# Reshaping a nanobody against an AraD-like aldolase/epimerase

The starting design is a 121-residue nanobody set against the helices and loops of an AraD-like aldolase/epimerase from Betaproteobacteria. All structures and binding outcomes here are computed, and none comes from an experiment.

Target sequence: MNTPPTLAPESSTPIAQACSALHAAYAKGWITHRDGNISVSDAAGDGFWISQSGVIKAQLNVAQMLHVPADRLVPGRAITAPAGASGEFALHQLLQALLPAGFNTVLHLHPTHIVAAMFANWDLRELSEQFPEVTRYTRVGRNVPPLAATSEELARACAASFAPPQSDMPHIVGLDRHGCVAIGHSPFDAFEHVERLEHVCQMVLASGARHTAIAQTVASGIKAAQAIQTA

Starting nanobody: QVQLVESGGGSVQAGGSLRLSCAASGVLDGLIRMGWFRQAPGKQREFVAAIIILLDEIYYADSVKGRFTITRDNAKNTMYLQMDSLKPEDTAVYYCNAFIHQPGRGALDYWGQGTQVTVSS

Co-folded model of the target and the binder:
């Protein structure tokens, strides 16, 4: 294949768009060659396609998207991962079953500034609420605490952050010390939620603001504020 | 084709109890969440309690914690809301809700017709 990777136009198949999203994620430095994964629902909505494990994501092609047929997308029922499926298969299975009408994509990436912000103890939901551009278009869920990659525990904790008891489902959730997961109406839509939050996290970190210092000031009241004044 | 039918509403004095039932029928294979919402006259519909079946977790609104208990009978596809220590501010129409993944359509909300609960002083 000699054509350079680009984000697929919206008229292309969801599978082709999924490949393009991972090509763009690699070009942005949000994944290394073999990490990152994506799934997209079938057009009939009775199964999904998931990226193959261990392939070079900058060169992911449609033949490397594996079909998970709908014997049943039954919430809570474990399905044995098809051979070669992404190591995050359990996460994708749970979230694909949770997707609201009109959504088809689950996207997992490792963007630097989203992860760095969580490492610096920012709650991404609280941080995002300070930025109208994000809150207008992107709902950010609760950070998932550090849990082993590819584990069932991580998959369930991530699903819990996407399934609040009310009807306001987030579009993106941070996985502390790991990455993030976004959902979307298309691979491009999910990618934009990542892009939007990543840009805000980059700006906050570039500003030099420190959550720990601000949190300590609030917890200590006047004394913390006075300490900051005298430094 | 999913149908939700509430029952058990009525009038009770403050401090009393009621038990609401929601019988679900139709294609329920993709059931994600069942829950109760309520709407008082002139107010927005508000969350009361839910069972997140996908995660086997139960949630309550702060205003009802310790007084209301949600349960589900899987064999009968029926959800219950036991309401104890009722207060006049609990007066509302109570709606059963189910969030169900439908092949080809994604996850959709379904609502019952509502049942009136009236708590007098």
């Amino acid at each position: 294949m000699n054509t350079p990777p680009t984000l697929a136009p919206e008229s292309s198949t969801p599978i082709a768009q999924a490949c393009s999203a991972l090509h763009a994620a690699y070009a942005k430095g949000w994944i290394t060659h073999r990490d990152g994964n994506i799934s997209v629902s079938d057009a009939a909505g009775d199964g999904f396609w998931i990226s193959q494990s261990g392939v070079i994501k900058a060169q992911l092609n449609v033949a490397q998207m594996l079909h998970v047929p709908a014997d049943r997308l039954v919430p809570g029922r474990a399905i044995t991962a098809p051979a070669g499926a992404s190591g995050e298969f359990a996460l994708h299975q749970l979230l694909q079953a949770l997707l609201p009408a009109g959504f088809n994509t689950v996207l997992h990436l490792h963007p630097t500034h989203i992860v760095a912000a969580m490492f610096a103890n920012w709650d991404l939901r609280e941080l995002s609420e300070q930025f109208p551009e994000v809150t207008r278009y992107t709902r950010v869920g609760r950070n998932v605490p550090p849990l082993a990659a590819t584990s069932e525990e991580l998959a369930r904790a991530c699903a819990a952050s996407f399934a609040p008891p009310q009807s306001d489902m987030p579009h993106i959730v941070g996985l502390d010390r790991h990455g993030c997961v976004a959902i979307g109406h298309s691979p491009f839509d999910a990618f934009e939620h990542v892009e939007r939050l990543e840009h805000v996290c980059q700006m906050v970190l570039a500003s030099g603001a420190r959550h720990t210092a601000i949190a300590q000031t609030v917890a200590s009241g006047i004394k913390a504020a006075q300490a900051i004044q005298t430094a | 084709q999913v149908q939700l039918v509430e029952s058990g509403g009525g009038s009770v004095q403050a401090g009393g109890s009621l038990r609401l039932s929601c019988a679900a029928s139709g294609v329920l294979d993709g059931l994600i969440r069942m829950g109760w919402f309520r709407q008082a006259p002139g107010k927005q519909r508000e969350f009361v309690a839910a069972i997140i079946i996908l995660l086997d977790e139960i949630y309550y609104a702060d205003s009802v914690k310790g007084r209301f208990t949600i349960t589900r009978d899987n064999a009968k596809n029926t959800m219950y809301l036991q309401m104890d220590s009722l207060k006049p501010e609990d007066t509302a129409v109570y709606y059963c809700n189910a969030f169900i993944h439908q092949p080809g359509r994604g996850a959709l909300d379904y609502w019952g017709q509502g049942t009136q609960v009236t708590v007098s002083s």

Residues are numbered sequentially along each chain, not by an antibody scheme. The nanobody's Ile32 (CDR1) and Leu54 (CDR2) share the target's helical Leu98, while Leu55 rests on target Ala159 and Ala160. Its Phe47 and Tyr59 lean on a target loop at Pro165. In CDR3, His101 meets target Leu73, and Gly104 and Ala107 form backbone hydrogen bonds with target Ala44 and Leu99, respectively.

Each variant is built on the best design so far, called the reference, and compared with it.

## 1. What follows from changing aspartate 29 to serine and isoleucine 100 to leucine?

The variant ranks lower, so the starting design stays. In the reference, Asp29 (CDR1) only grazes the target's Val74 and Pro75, and Ile100 (CDR3) has no lasting partner. The variant cannot be placed reliably, and such sparse contacts do not explain why.

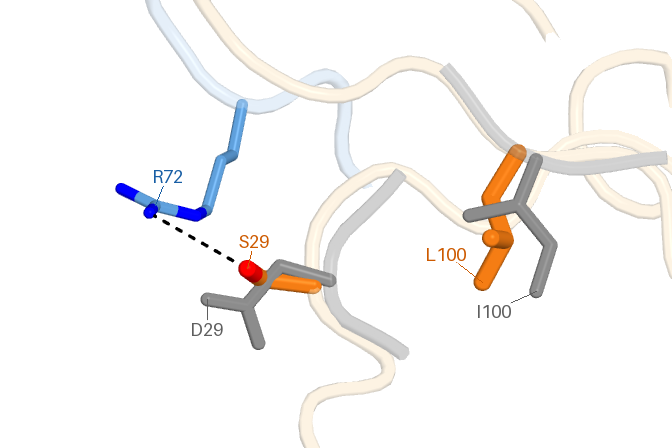
Aspartate 29 to serine and isoleucine 100 to leucine near target Arg72, with old side chains gray, new ones orange and target residues blue. These views use one predicted model apiece and draw its polar contacts as dashes; the text follows the consensus of the predictions, so the two can differ.

## 2. What about leucine 54 to phenylalanine, alanine 107 to tyrosine and leucine 108 to tryptophan?

Predicted affinity is lower, and the set is dropped. Leu54 (CDR2) sits against the target's Pro75, Leu94 and Leu98. In CDR3, Ala107 bonds to target Leu99 and Leu108 skims target Ala101. The variant has no dependable pose. Three larger aromatic side chains may crowd the interface, but none can be singled out.

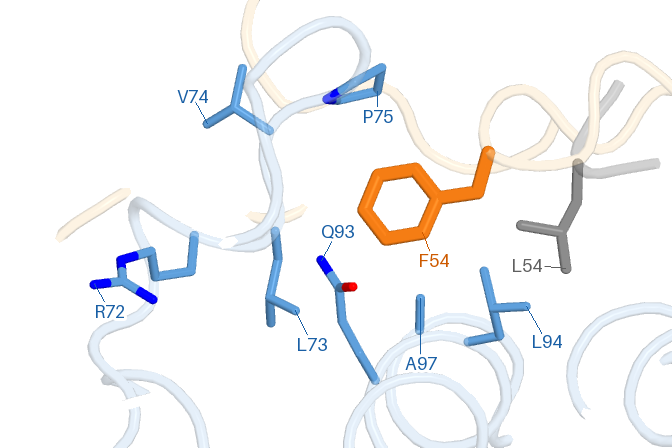
Leucine 54 to phenylalanine, with target Leu73, Pro75, Leu94 and Ala97.

## 3. How does proline 103 to serine fare?

It ranks about level, and the reference stands. Pro103 in CDR3 brushes the target's Ala44, Gly45 and Asp46, whereas serine hydrogen-bonds to Asp46. An exposed hydrogen bond competes with water, which may be why it adds so little.

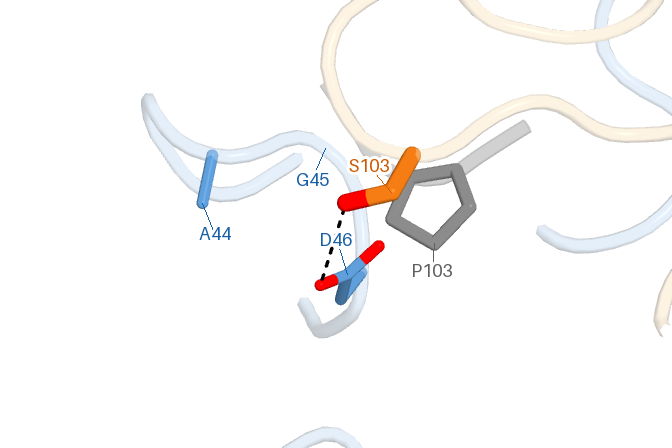
Proline 103 to serine, with target Ala44, Gly45 and Asp46.

## 4. What does arginine 33 to alanine do?

This variant is predicted to bind more tightly and becomes the reference. Arg33 in CDR1 scarcely reaches the target's Pro164 and Pro165, and alanine makes no consistent contact. Elsewhere, the binder's His101 gains a hydrogen bond to the backbone of target Ala97. Removing a long, charged side chain with no good partner may let the nanobody settle better.

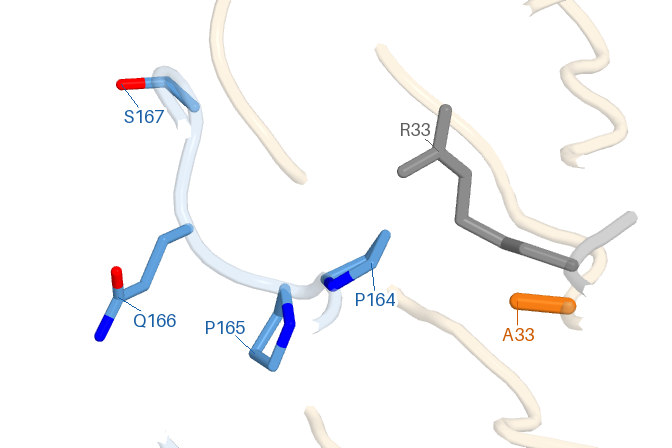
Arginine 33 to alanine, beside the target loop from Pro164 to Ser167.

## 5. What happens with histidine 101 to valine and glycine 104 to arginine?

The pair comes out far behind in the prediction and is discarded. Both positions lie in CDR3, where His101 bonds to the target's Ala97 and Gly104 lightly touches its Ala44 and Gly45. No convincing pose emerges. Valine's side chain cannot hydrogen-bond, and arginine adds bulk and charge, so either could be responsible.

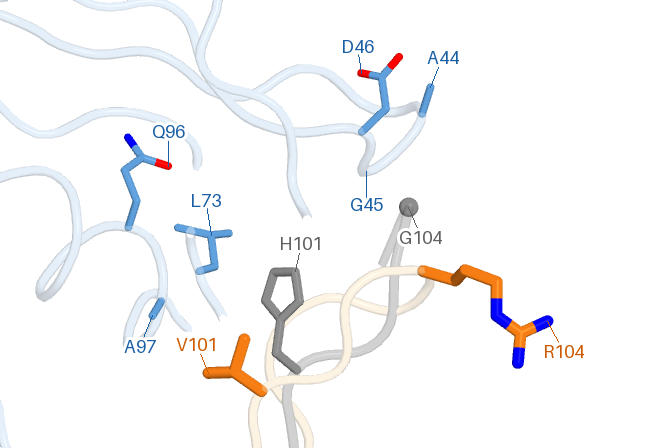
Histidine 101 to valine and glycine 104 to arginine, with target Ala44, Gly45, Asp46 and Ala97.

## 6. How does glycine 104 to valine compare?

Predicted affinity hardly moves, so glycine stays. Valine turns a glancing CDR3 contact into packing against the target's Ala44. The binder's Phe99 also gains target Pro164 and Gln166, but its Phe47 and Tyr59 leave target Pro165. The gains and losses appear to cancel.

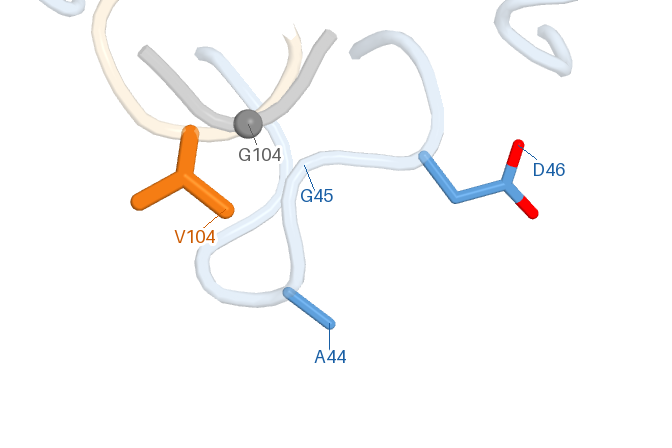
Glycine 104 to valine, with target Ala44, Gly45 and Asp46.

## 7. And histidine 101 to asparagine?

The ranking is essentially unchanged, and histidine is retained. Like histidine, asparagine at this CDR3 position hydrogen-bonds to the backbone of the target's Ala97. It also packs against that residue and bonds to the backbone of target Gln96. One polar side chain seems able to stand in for the other here.

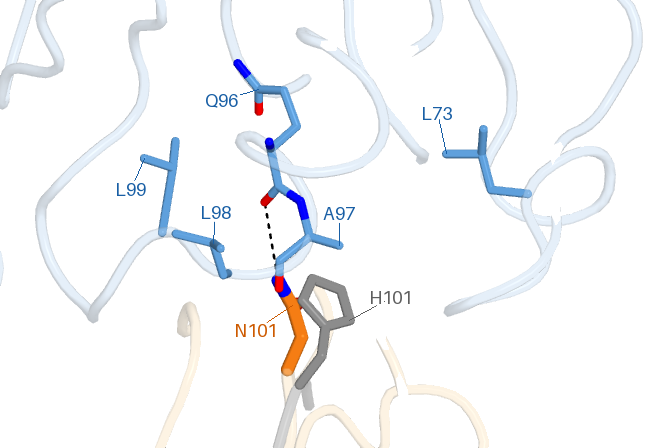
Histidine 101 to asparagine, with target Gln96, Ala97 and Leu98.

## 8. What comes of leucine 54 to phenylalanine, tyrosine 59 to threonine and histidine 101 to lysine?

The variant ranks far higher, and all three substitutions enter the reference. In CDR2, Leu54 lay against the target's Pro75 and Leu94, while Phe54 covers its Leu94 and Leu98, a greasy helical surface suited to an aromatic ring. Thr59 gives up tyrosine's contact with target Pro165, which the framework's Phe37 now meets as Phe47 leaves. In CDR3, Lys101 loses histidine's bond to target Ala97 and only skims the area.

The ring is a plausible contributor, but it was also in variant 2, which ranked lower, so its value cannot be separated from its companions.

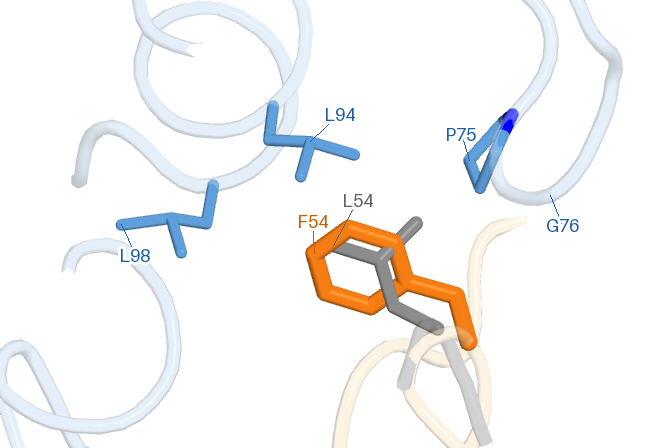
Leucine 54 to phenylalanine, with target Pro75, Gly76, Leu94 and Leu98.

## 9. Where do lysine 101 to asparagine and glycine 106 to isoleucine lead?

Binding is predicted to be much weaker, and neither is kept. In the reference CDR3, Lys101 grazes the target's Gly45, Gln96 and Ala97, and Gly106 grazes its Leu99, Pro100 and Ala101. The variant's placement is uncertain. Asparagine was tolerated in variant 7, on an earlier reference, so suspicion leans toward isoleucine restricting the loop.

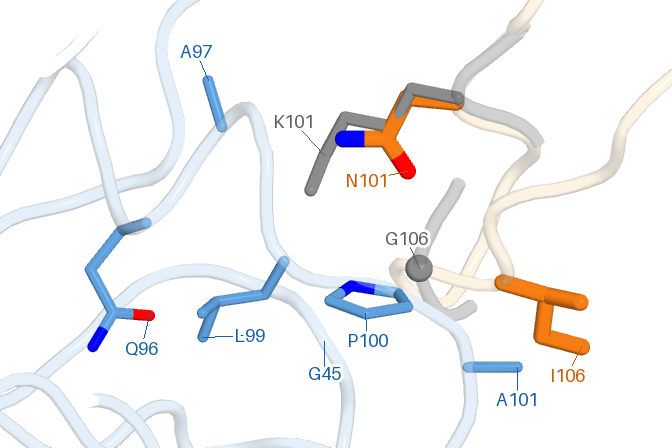
Lysine 101 to asparagine and glycine 106 to isoleucine, with target Gln96, Ala97, Leu99 and Pro100.

## 10. What is the effect of isoleucine 52 to leucine, glutamate 57 to aspartate and glycine 106 to alanine?

The variant ranks far lower and is set aside. In CDR2, Ile52 rests on the target's Ala160 and Glu57 has no regular partner, while Gly106 in CDR3 lies near target Pro100. These conservative substitutions leave no trustworthy pose. Losing Gly106 is shared with variant 9, hinting that its flexibility matters, though it is never changed alone.

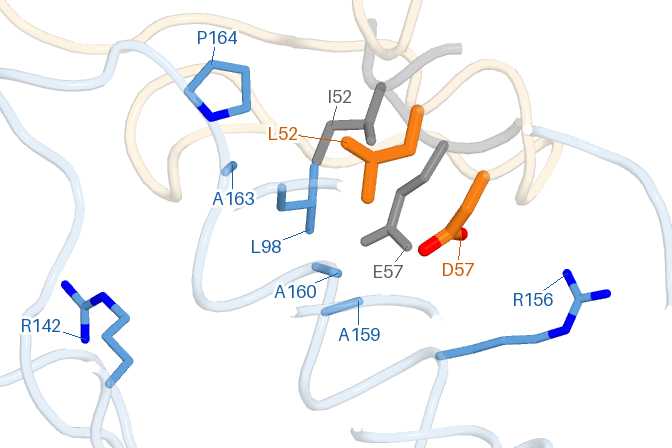
Isoleucine 52 to leucine and glutamate 57 to aspartate, with target Arg142, Arg156, Ala160 and Ala163.

## 11. How do phenylalanine 99 to valine, proline 103 to lysine and alanine 107 to valine perform?

Predicted affinity falls sharply, and the reference holds. All three sit in CDR3. Phe99 spans the target's Pro100, Pro164 and Met169, but valine reaches only Pro164. Lys103 loses proline's faint contact with target Asp46. Val107 packs against target Pro100 without alanine's backbone bonds to target Leu99 and Ala101.

The nanobody shifts, and its Asp109 lets go of target Pro165 and Gln166. The new packing apparently cannot replace these anchors.

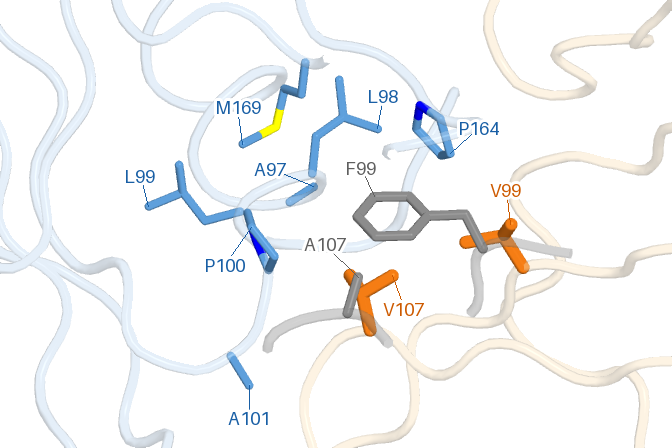
Alanine 107 to valine and phenylalanine 99 to valine, with target Leu99, Pro100, Ala101, Pro164 and Met169.

## 12. What changes with phenylalanine 99 to arginine and glutamine 102 to leucine?

The pair comes out ahead in the prediction and is carried forward. In CDR3, Arg99 trades phenylalanine's nonpolar contacts for hydrogen bonds to the backbone of the target's Leu98, Phe162, Ala163 and Pro164, and packs against target Pro165. Leu102 just brushes target Asp46, where glutamine had no steady partner.

The pose moves, bringing the binder's Ile32 onto target Pro75 and its Ile52 onto target Ala163. Arginine is well shaped to donate hydrogen bonds to clustered carbonyls, making it the likelier contributor, although it is not tested alone.

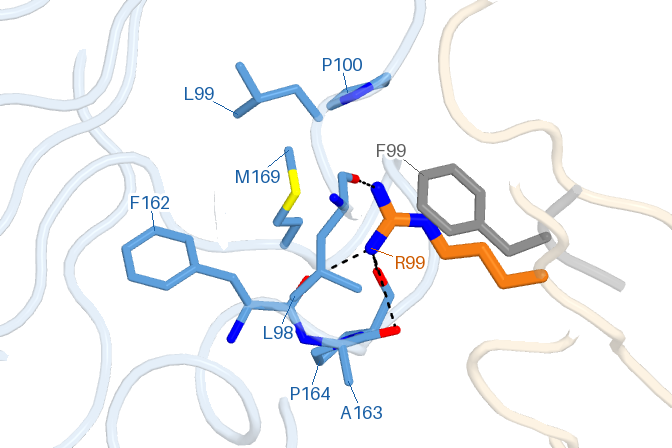
Phenylalanine 99 to arginine, with target Leu98, Phe162, Ala163 and Pro164.

## 13. What about alanine 33 to leucine, proline 103 to asparagine and arginine 105 to tyrosine?

This variant is expected to bind far more weakly and is not adopted. Leu33 (CDR1) packs against the target's Ala163, which alanine only grazed. In CDR3, Asn103 loses proline's packing on target Arg72, and Tyr105 loses arginine's slight contact with target Asp46.

As the nanobody shifts, its Asp62 gains a salt bridge with target Arg142, but its Asp29 loses one with Arg72, and Ile32 and Phe54 leave target Pro75. Releasing that target loop probably outweighs the gains.

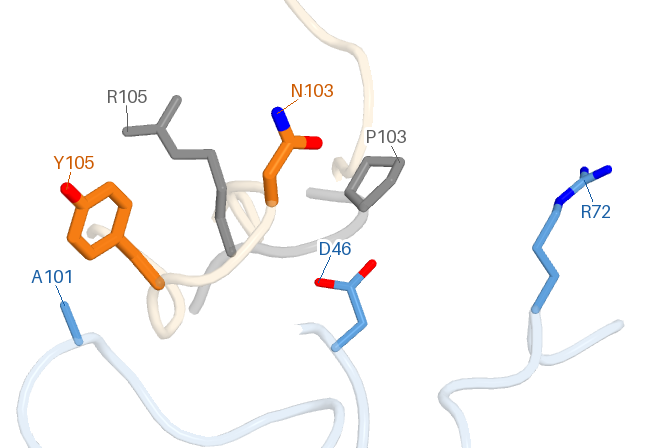
Arginine 105 to tyrosine and proline 103 to asparagine, with target Asp46, Arg72 and Ala101.

## 14. How do alanine 33 to arginine and isoleucine 52 to valine compare?

They rank far below the reference, which is kept. Ala33 (CDR1) lies just beside the target's Ala163, and Ile52 (CDR2) packs against its Ala160 and Ala163. The variant finds no reliable pose. Restoring arginine reverses the substitution of variant 4, and the shorter valine may also weaken the packing.

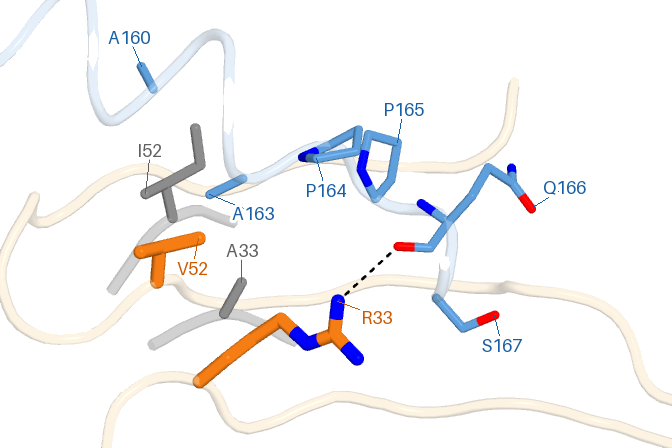
Alanine 33 to arginine and isoleucine 52 to valine, with target Ala160, Ala163, Pro164 and Pro165.

## 15. What does alanine 107 to tryptophan do?

Predicted affinity is much lower, so alanine stays. Ala107 in CDR3 pairs its backbone with that of the target's Leu99, and with tryptophan the model cannot settle on a pose. Such close pairing probably leaves little room, consistent with the losses in the variants carrying tyrosine or valine here.

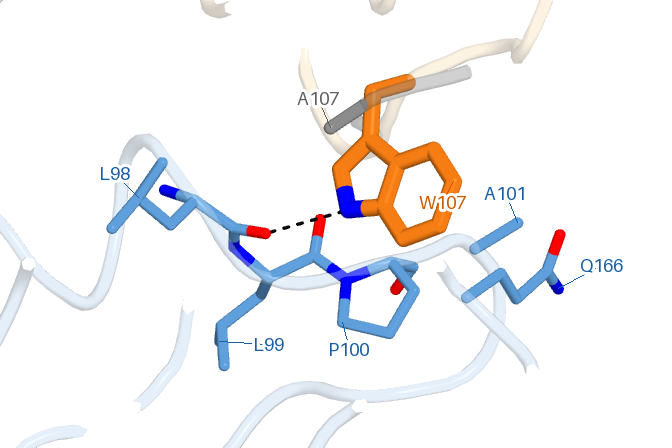
Alanine 107 to tryptophan, with target Leu99, Pro100 and Ala101.

## What the predictions favor against this target

The best design is variant 12, which ranks far above the start and has a confidently modelled interface. It carries Ala33, Phe54, Thr59, Arg99, Lys101 and Leu102.

Final nanobody: QVQLVESGGGSVQAGGSLRLSCAASGVLDGLIAMGWFRQAPGKQREFVAAIIIFLDEITYADSVKGRFTITRDNAKNTMYLQMDSLKPEDTAVYYCNARIKLPGRGALDYWGQGTQVTVSS

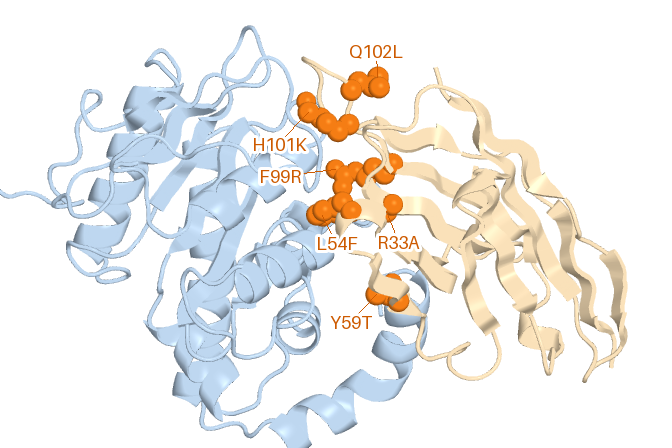
The final complex, with the target pale blue, the nanobody pale orange and side chains that differ from the start as orange spheres.

The predictions favor nonpolar side chains over the target's helices. The binder's Ile32 and Phe54 cover target Leu98 and neighbouring Pro75, while Ile52 and Leu55 meet the helix around target Ala160. Target Pro165 is another packing hub, surrounded by the binder's Phe37, Asn97, Arg99, Asp109 and Trp111.

Polar groups fare best with matching partners. The binder's Arg99 bonds to the target backbone at Leu98 and from Phe162 to Pro164. In the final model, its Asp29 and Lys101 form salt bridges with target Arg72 and Asp46, respectively.

The clearest things to avoid are arginine at binder position 33 and bulk at 107, where alanine pairs with the backbone of target Leu99. More tentatively, since they were only changed in combination, the predictions favor leaving the binder's Gly106 and Ile52 in place.